The surface this binder covers, on an Rha family transcriptional regulator from Sphingomonas, centres on an exposed beta strand lined with tyrosine and arginine. A glycine-rich loop bearing a leucine lies at one end, and the face of a helix at the other.

Target sequence: MDMTACIAVDSREIARAFGRRHHNVLAAIDLVLRQCPAAVPHYRFEYHPVTAGLGGTRYVRHALIDREGFMLLAMSFPSTQRDTALTLALTLIGPSSLTAS

Starting design, a 90-residue minibinder: MSRAERVRAQARAEAGLSPEGRLEEVRRFRMPDGLEITIYRVDDPADRSSYLFYLVTVGDTIIDIGLYKNRPVSPDEIEAEVREWYRRHQ

Modelled complex:
């Protein structure tokens, strides 16, 4: 299944928005998936290549996360970051699809 | 399956090893924030390759991998490069 047809947020953007190290965001995602395996389709892991020293290549692991995946992940963060989570949901995932009158 | 077995299985997958390929841990060290780096020697007779490959993990979560295919590097060189990268990204 290709989730590129949906609005998705990068785990690196989540890390910046929540003021967290990216590896902590990745660990939080793994915890969600361990606790709720049904959530797997909401997370797409990819590797972003960067040049490493010594002529090597480093592959930075990151996740693309859809709306449902983000809501599950945000539930794992402390309530003190609720405003940050709400802001990210409104700016990256978009508003409700409720019909405006 | 243990954490170590899960990480090793993932390491084989990321290295793309054939069934005959071998993965030997040659070094393991930790960074201040609990990041763990495992350097493997990959030896795969199917494509006549031998190289060093590393994983960066937190628990059993893979953060990064590094690949030094077709370039002779030592575990000491890899460790120095990884420590410098972490220093810049803390």
């Amino acid at each position: 299944m290709d989730m590129t047809a949906c609005i998705a947020v990068d785990s690196r953007e989540i890390a910046r928005a929540f003021g967290r190290r990216h590896h902590n965001v990745l660990a939080a995602i793994d915890l969600v998936l361990r606790q709720c395996p049904a959530a797997v389709p909401h997370y797409r892991f990819e590797y972003h290549p960067v040049t490493a020293g010594l002529g090597g290549t480093r592959y930075v692991r990151h996740a693309l996360i859809d709306r449902e995946g983000f809501m599950l992940l945000a539930m794992s963060f402390p309530s003190t970051q609720r405003d940050t989570a709400l802001t990210l949901a409104l700016t990256l995932i978009g508003p409700s699809s409720l019909t405006a009158s | 399956m243990s954490r170590a077995e899960r990480v090793r299985a993932q390491a084989r997958a990321e290295a793309g090893l054939s069934p005959e390929g071998r993965l030997e841990e040659v070094r393991r060290f930790r960074m201040p924030d609990g990041l763990e780096i495992t350097i493997y020697r990959v030896d795969d007779p199917a494509d006549r390759s031998s190289y060093l490959f590393y994983l960066v993990t937190v628990g059993d979560t893979i953060i990064d991998i590094g690949l030094y295919k077709n370039r002779p590097v030592s575990p000491d060189e890899i460790e120095a490069e990884v420590r410098e990268w972490y220093r810049r990204h803390q």

All structures and binding changes described here are computed predictions, with nothing measured in an experiment.

The binder's fourth strand pairs with the target's strand: binder Ile63, Ile65 and Leu67 make backbone hydrogen bonds to target Arg61, Tyr59 and Thr57, respectively. On either side, binder side chains gather around the target's His23 and Leu54. Each candidate applies mutations to the baseline, meaning the best binder so far.

L67G makes the modelled interaction much weaker. Besides pairing with target Thr57, the binder's Leu67 rests against target Tyr59, and with glycine there no reliable complex is predicted. Glycine removes the side chain and loosens the backbone, which probably costs both packing and order at this end of the strand.

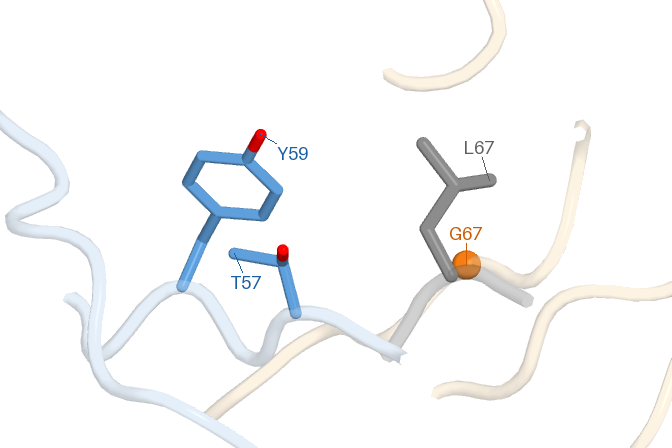
L67G beside target Thr57 and Tyr59, with the old side chain in gray, the new residue in orange and target residues in blue. Here and below, any dashes link polar atoms that lie close in one sampled model; the text goes by what most predictions agree on, which may be fewer bonds.

With Y54F+I78L, the modelled interaction gets weaker. Binder Tyr54, on the third strand, hydrogen-bonds to target Arg58, while Ile78, on the binder's second helix, only grazes target Leu54. Phenylalanine lacks the hydroxyl for that bond, a plausible cause, but the candidate's placement is uncertain and the mutations cannot be separated.

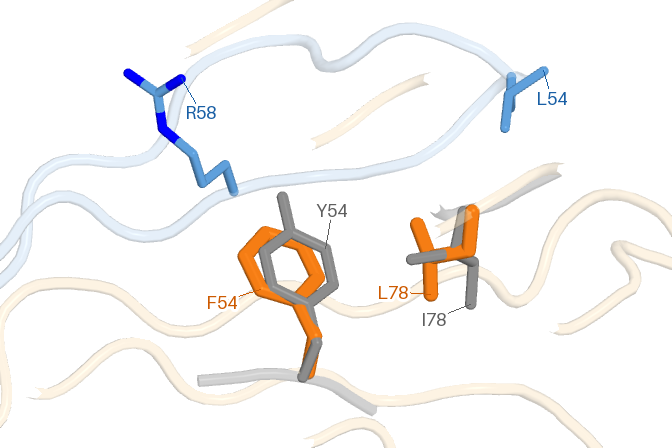
Y54F+I78L with target Leu54 and Arg58.

L67M+I78E weakens the modelled interaction greatly. The leucine against target Tyr59 becomes a more flexible methionine, and a charge replaces the hydrophobic side chain near target Leu54. Either could disturb packing, though there is no dependable bound structure to show how.

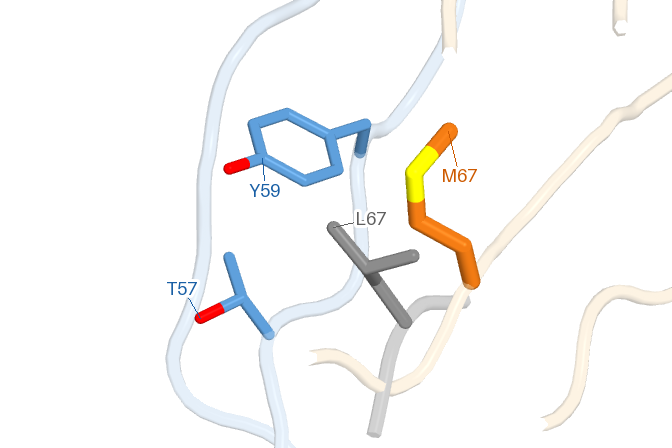
L67M laid onto the baseline's pose, beside target Thr57 and Tyr59.

The candidate L35Q+I62Y has a much weaker modelled interaction. In the baseline, Leu35 on the binder's second strand touches target His23, and Ile62 on its fourth lies against target Arg61, with a backbone hydrogen bond as well. The new contacts cannot be trusted, but added polarity at the first site or added bulk at the second may be responsible.

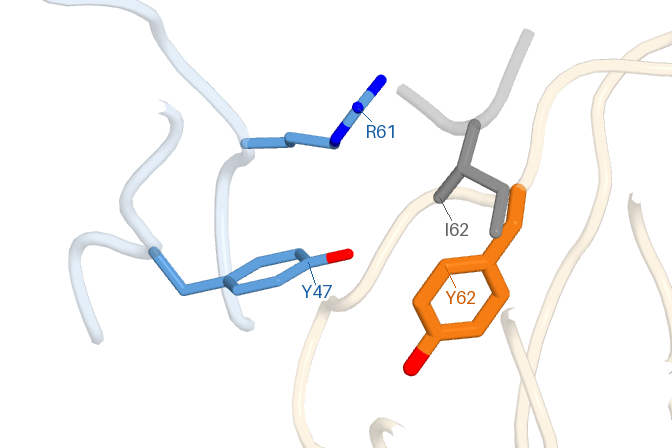
I62Y superimposed on the baseline's pose, with target Tyr47 and Arg61.

I65M+E81S leaves the modelled interaction about the same. Methionine preserves binder Ile65's packing against target Tyr47 and Tyr59, along with the strand pairing. On the binder's second helix, Glu81 gives up a salt bridge to target Arg58 and contacts with target Gly53 and Leu54, and the serine instead bonds to the backbone of target Ala52. The glutamate may be dispensable, or the changes may offset each other. Neither is kept.

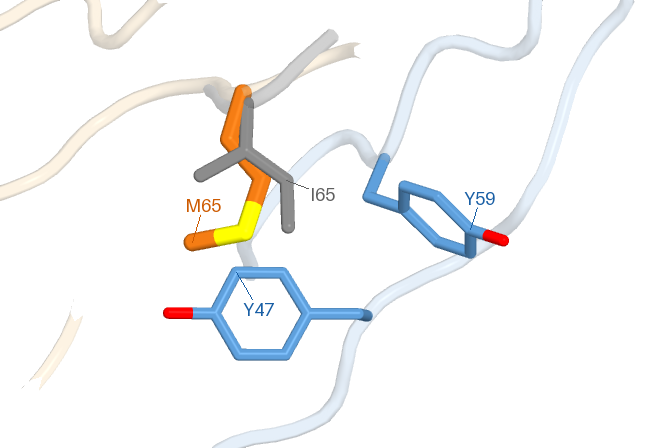
I65M with target Tyr47 and Tyr59.

After Y86F+Q90M, the modelled interaction is essentially unchanged. Binder position 86, on the second helix, has no lasting target contact with either ring. The terminal methionine settles against target Arg21, which glutamine only brushes, and binder Asp33 gains a hydrogen bond to target His23. These extra contacts bring no clear benefit, so the starting design remains the baseline.

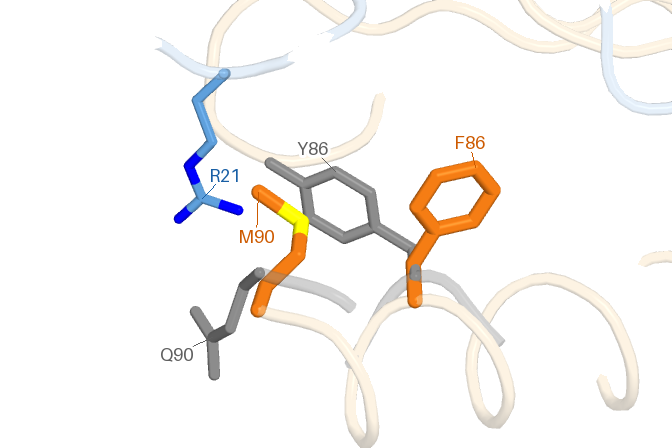
Y86F+Q90M with target Arg21.

Y68E+I78P gives a far weaker modelled interaction. The binder's loop residue Tyr68 normally lies against target Leu54 and Gly56, whereas this candidate has no well-defined position on the target. Glutamate offers little surface for such packing, and proline may distort the binder's second helix, so both are suspects.

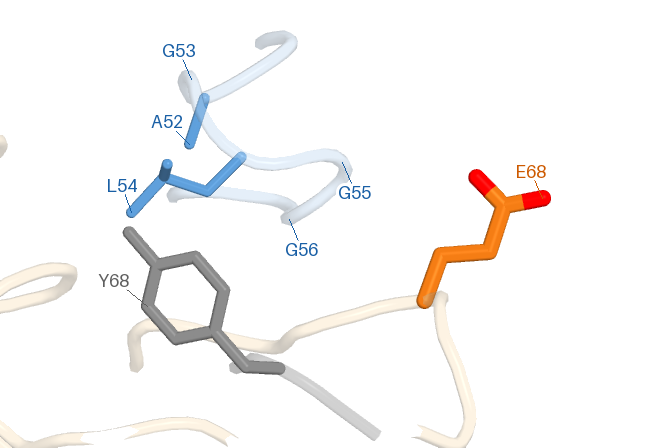
Y68E overlaid on the baseline's pose, with the target stretch from Ala52 to Gly56.

The modelled interaction weakens sharply with I63Q+Y68D. Binder Ile63 sits against His23 and Leu26 of the target's helix, and binder Tyr68 against the target's loop. Making both more polar plausibly undermines packing at both ends of the interface, although the predicted arrangement is too uncertain to confirm it.

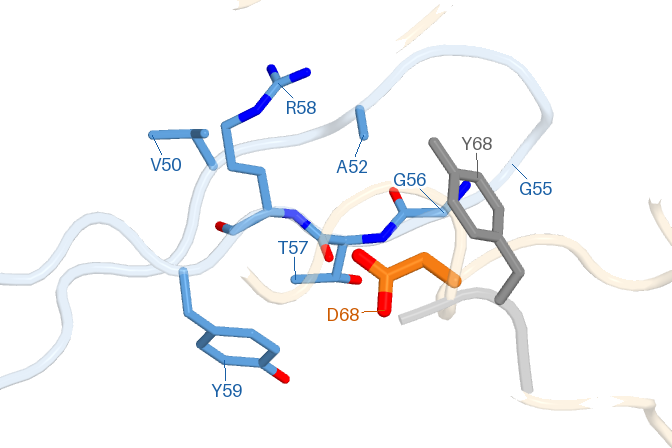
Y68D laid onto the baseline's pose, near target residues including Gly55, Gly56 and Thr57.

For I62F+Q90T, the modelled interaction is much weaker. A ring replaces the isoleucine against target Arg61, the binder's terminal residue changes near target Arg21, and no convincing complex results. Tyrosine at binder position 62 accompanies a similar loss, suggesting that aromatic rings fit poorly there, but neither ring is tested alone.

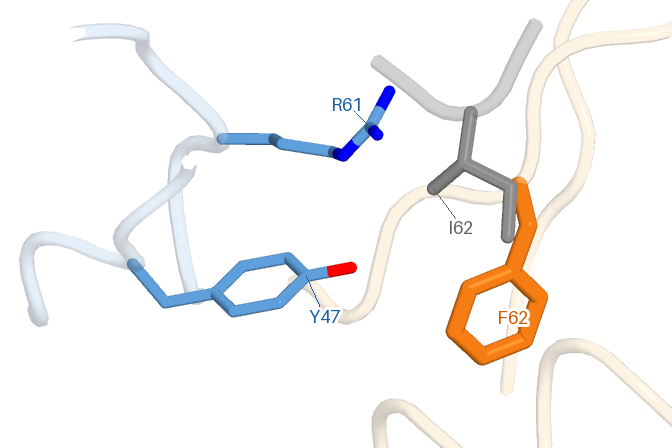
I62F superimposed on the baseline's pose, with target Tyr47 and Arg61.

D64L makes the modelled interaction stronger. Binder Asp64, midway along the pairing strand, touches target Arg58 and Val60, while leucine keeps only the Arg58 contact, so the contacts alone do not explain the gain. Leucine favors strand conformations more than aspartate does and is easier to shield from water. It may also suit the hydrocarbon portion of the arginine. D64L enters the baseline.

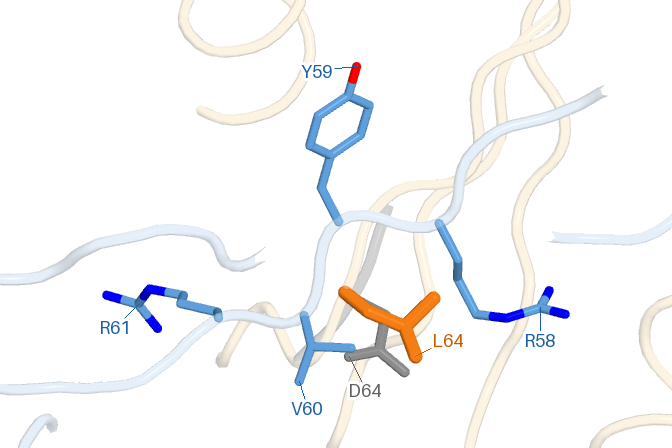
D64L with target Arg58, Tyr59, Val60 and Arg61.

Adding I63V+I65A strengthens the modelled interaction. Binder Val63 still touches target His23 but no longer reaches target Leu26, and binder Ala65 loses the isoleucine's contact with target Tyr47. Both retain their backbone hydrogen bonds. Smaller side chains might let the strands settle together more comfortably, though the contacts offer no direct explanation. Both mutations are carried forward alongside D64L.

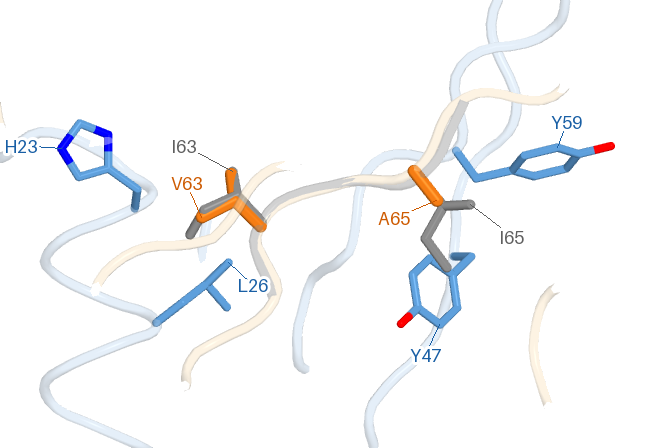
I63V+I65A with target His23, Leu26, Tyr47 and Tyr59.

G66E leaves the modelled interaction far weaker. Binder Gly66, in the pairing strand, only skims target Thr57 and Arg58, and with glutamate the binder cannot be placed reliably. There may be no room for a large charged side chain here. A residue with little contact is not necessarily free to change.

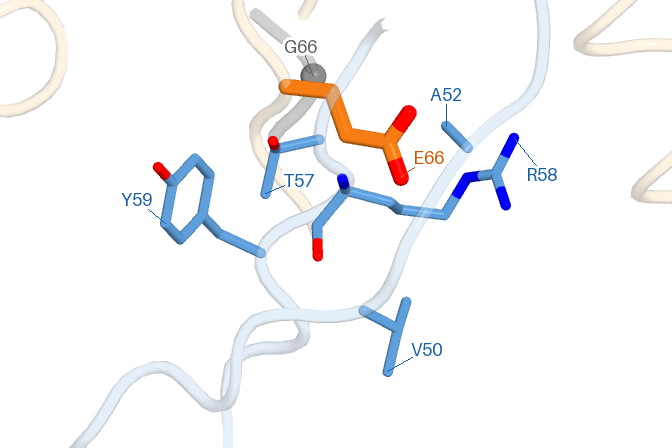
G66E overlaid on the baseline's pose, with target Val50, Ala52, Thr57, Arg58 and Tyr59.

With V58I+V63I, the modelled interaction becomes much weaker. Binder positions 58 and 63, on neighboring strands, touch target His23 before and after, and the backbone pairing with target Arg61 survives. No lost contact accounts for the result. Enlarging both side chains may crowd the space around the histidine.

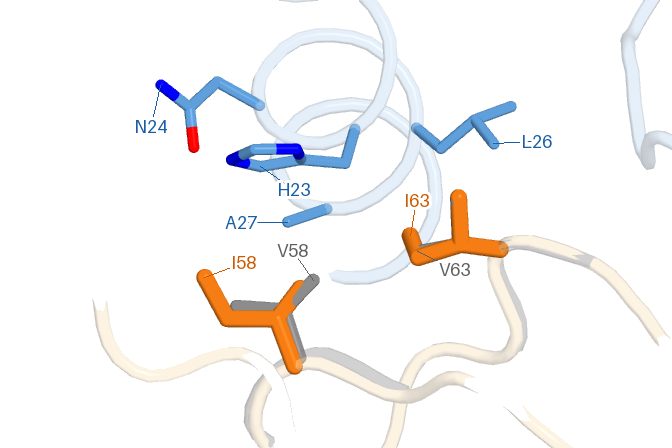
V58I+V63I with target His23, Asn24, Leu26 and Ala27.

V58A+L64D greatly weakens the modelled interaction. Alanine scarcely reaches target His23, which binder Val58 sits against, and the restored aspartate trades leucine's packing on target Arg58 for a salt bridge. The result agrees with the earlier preference for leucine at binder position 64, though the alanine may contribute. A new salt bridge does not guarantee a better design.

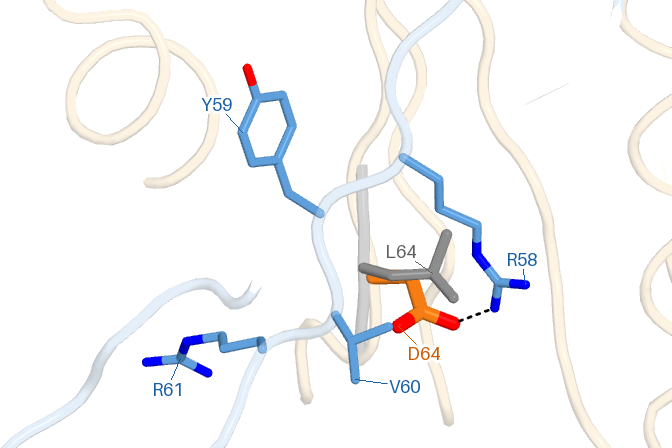
L64D with target Arg58, Tyr59, Val60 and Arg61.

The candidate A15L+V58I has a stronger modelled interaction. On the binder's first helix, Ala15 makes no sustained target contact, whereas leucine reaches target Tyr47 and Tyr59. Binder Ile58 touches target His23, as valine does. Elsewhere, binder Glu14 gains a salt bridge to target Arg61, binder Asp60 loses one to target Arg34, and binder Arg88 comes near the similarly charged target Arg58. Covering the tyrosines is an appealing explanation, but the leucine's effect is not isolated. Both mutations join the baseline.

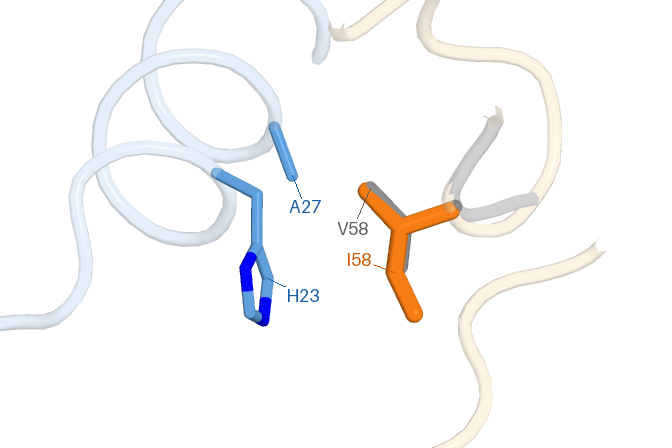
V58I with target His23 and Ala27.

L15A+L35M makes the modelled interaction much weaker. Methionine maintains binder Leu35's contact with target His23, but alanine gives up the packing on target Tyr47 and Tyr59. Binder Glu14 also loses its salt bridge to target Arg61, and binder Glu77 its contact with target Leu54. This supports a role for binder Leu15, without excluding a cost from the methionine.

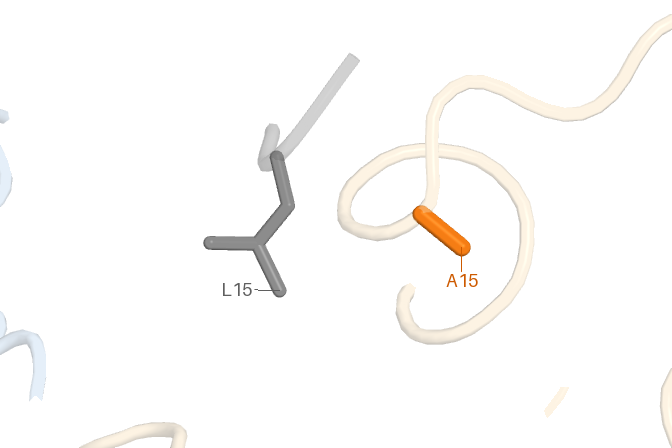
L15A, with the baseline binder laid onto the candidate's pose and no target residue near enough to draw.

Under L67K, the modelled interaction gets weaker. Lysine keeps the backbone bond to target Thr57 but loses leucine's contact with target Tyr59. Binder Leu15 also leaves both target tyrosines, and the salt bridge from binder Glu14 to target Arg61 disappears. The binder's Leu67 therefore seems to support a wider hydrophobic cluster that a charged side chain cannot hold together.

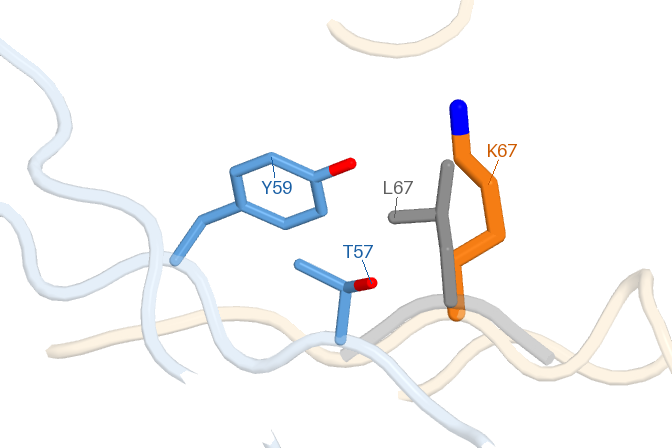
L67K with target Thr57 and Tyr59.

I62E+Y68E yields a far weaker modelled interaction. Glutamates replace the isoleucine against target Arg61 and the tyrosine against target Leu54 and Gly56, and no trustworthy complex emerges. Any attraction to the arginine apparently fails to compensate. Every candidate with an acid at binder position 68 fares badly, although each carries another mutation too.

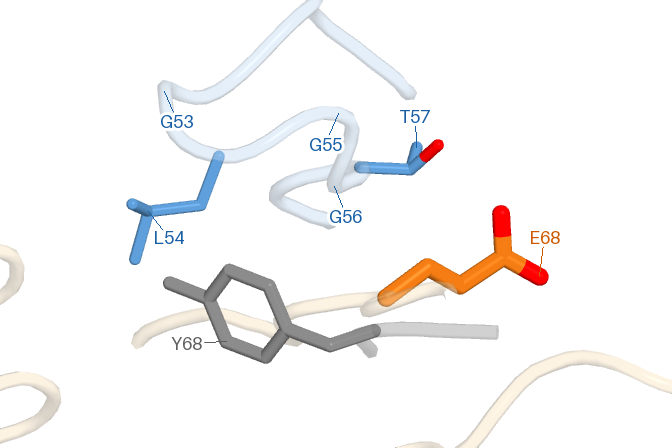
Y68E laid onto the baseline's pose, with the target stretch from Gly53 to Thr57.

The best design overall is A15L+V58I+I63V+D64L+I65A, whose modelled interaction is much stronger than the starting design's.

Final sequence: MSRAERVRAQARAELGLSPEGRLEEVRRFRMPDGLEITIYRVDDPADRSSYLFYLVTIGDTIVLAGLYKNRPVSPDEIEAEVREWYRRHQ

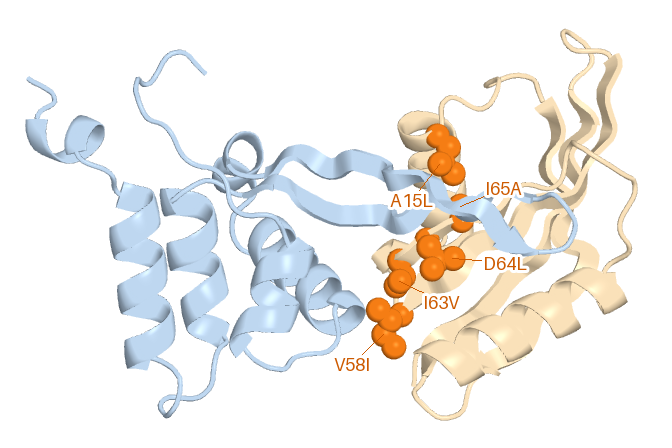
The whole final complex, with the target in pale blue, the binder in pale orange and side chains that differ from the start as orange spheres.

Against this target, the predictions favor a binder strand that pairs with target Thr57, Tyr59 and Arg61 and carries well-sized nonpolar side chains. On the binder, that means isoleucine at 62, leucine at 64 against target Arg58, and the smaller pair of valine at 63 and alanine at 65, with glycine retained at 66. Leucines at binder positions 15 and 67 cover target Tyr59, with the former also reaching target Tyr47.

On the flanks, the favored design surrounds target His23 with binder Leu35, Ile58 and Val63, lays binder Tyr68 against the target's Leu54 loop, and keeps the hydrogen bond from binder Tyr54 to target Arg58. The clearest things to avoid in the binder, each seen in a single-mutation comparison, are aspartate at 64, glutamate at 66, and glycine or lysine at 67. Paired mutations argue more tentatively against aromatic or acidic residues at 62, acids at 68, isoleucine at both 58 and 63, and replacing Ile78. Despite the target's arginines, the predictions favor nonpolar fit along the pairing strand over added negative charge.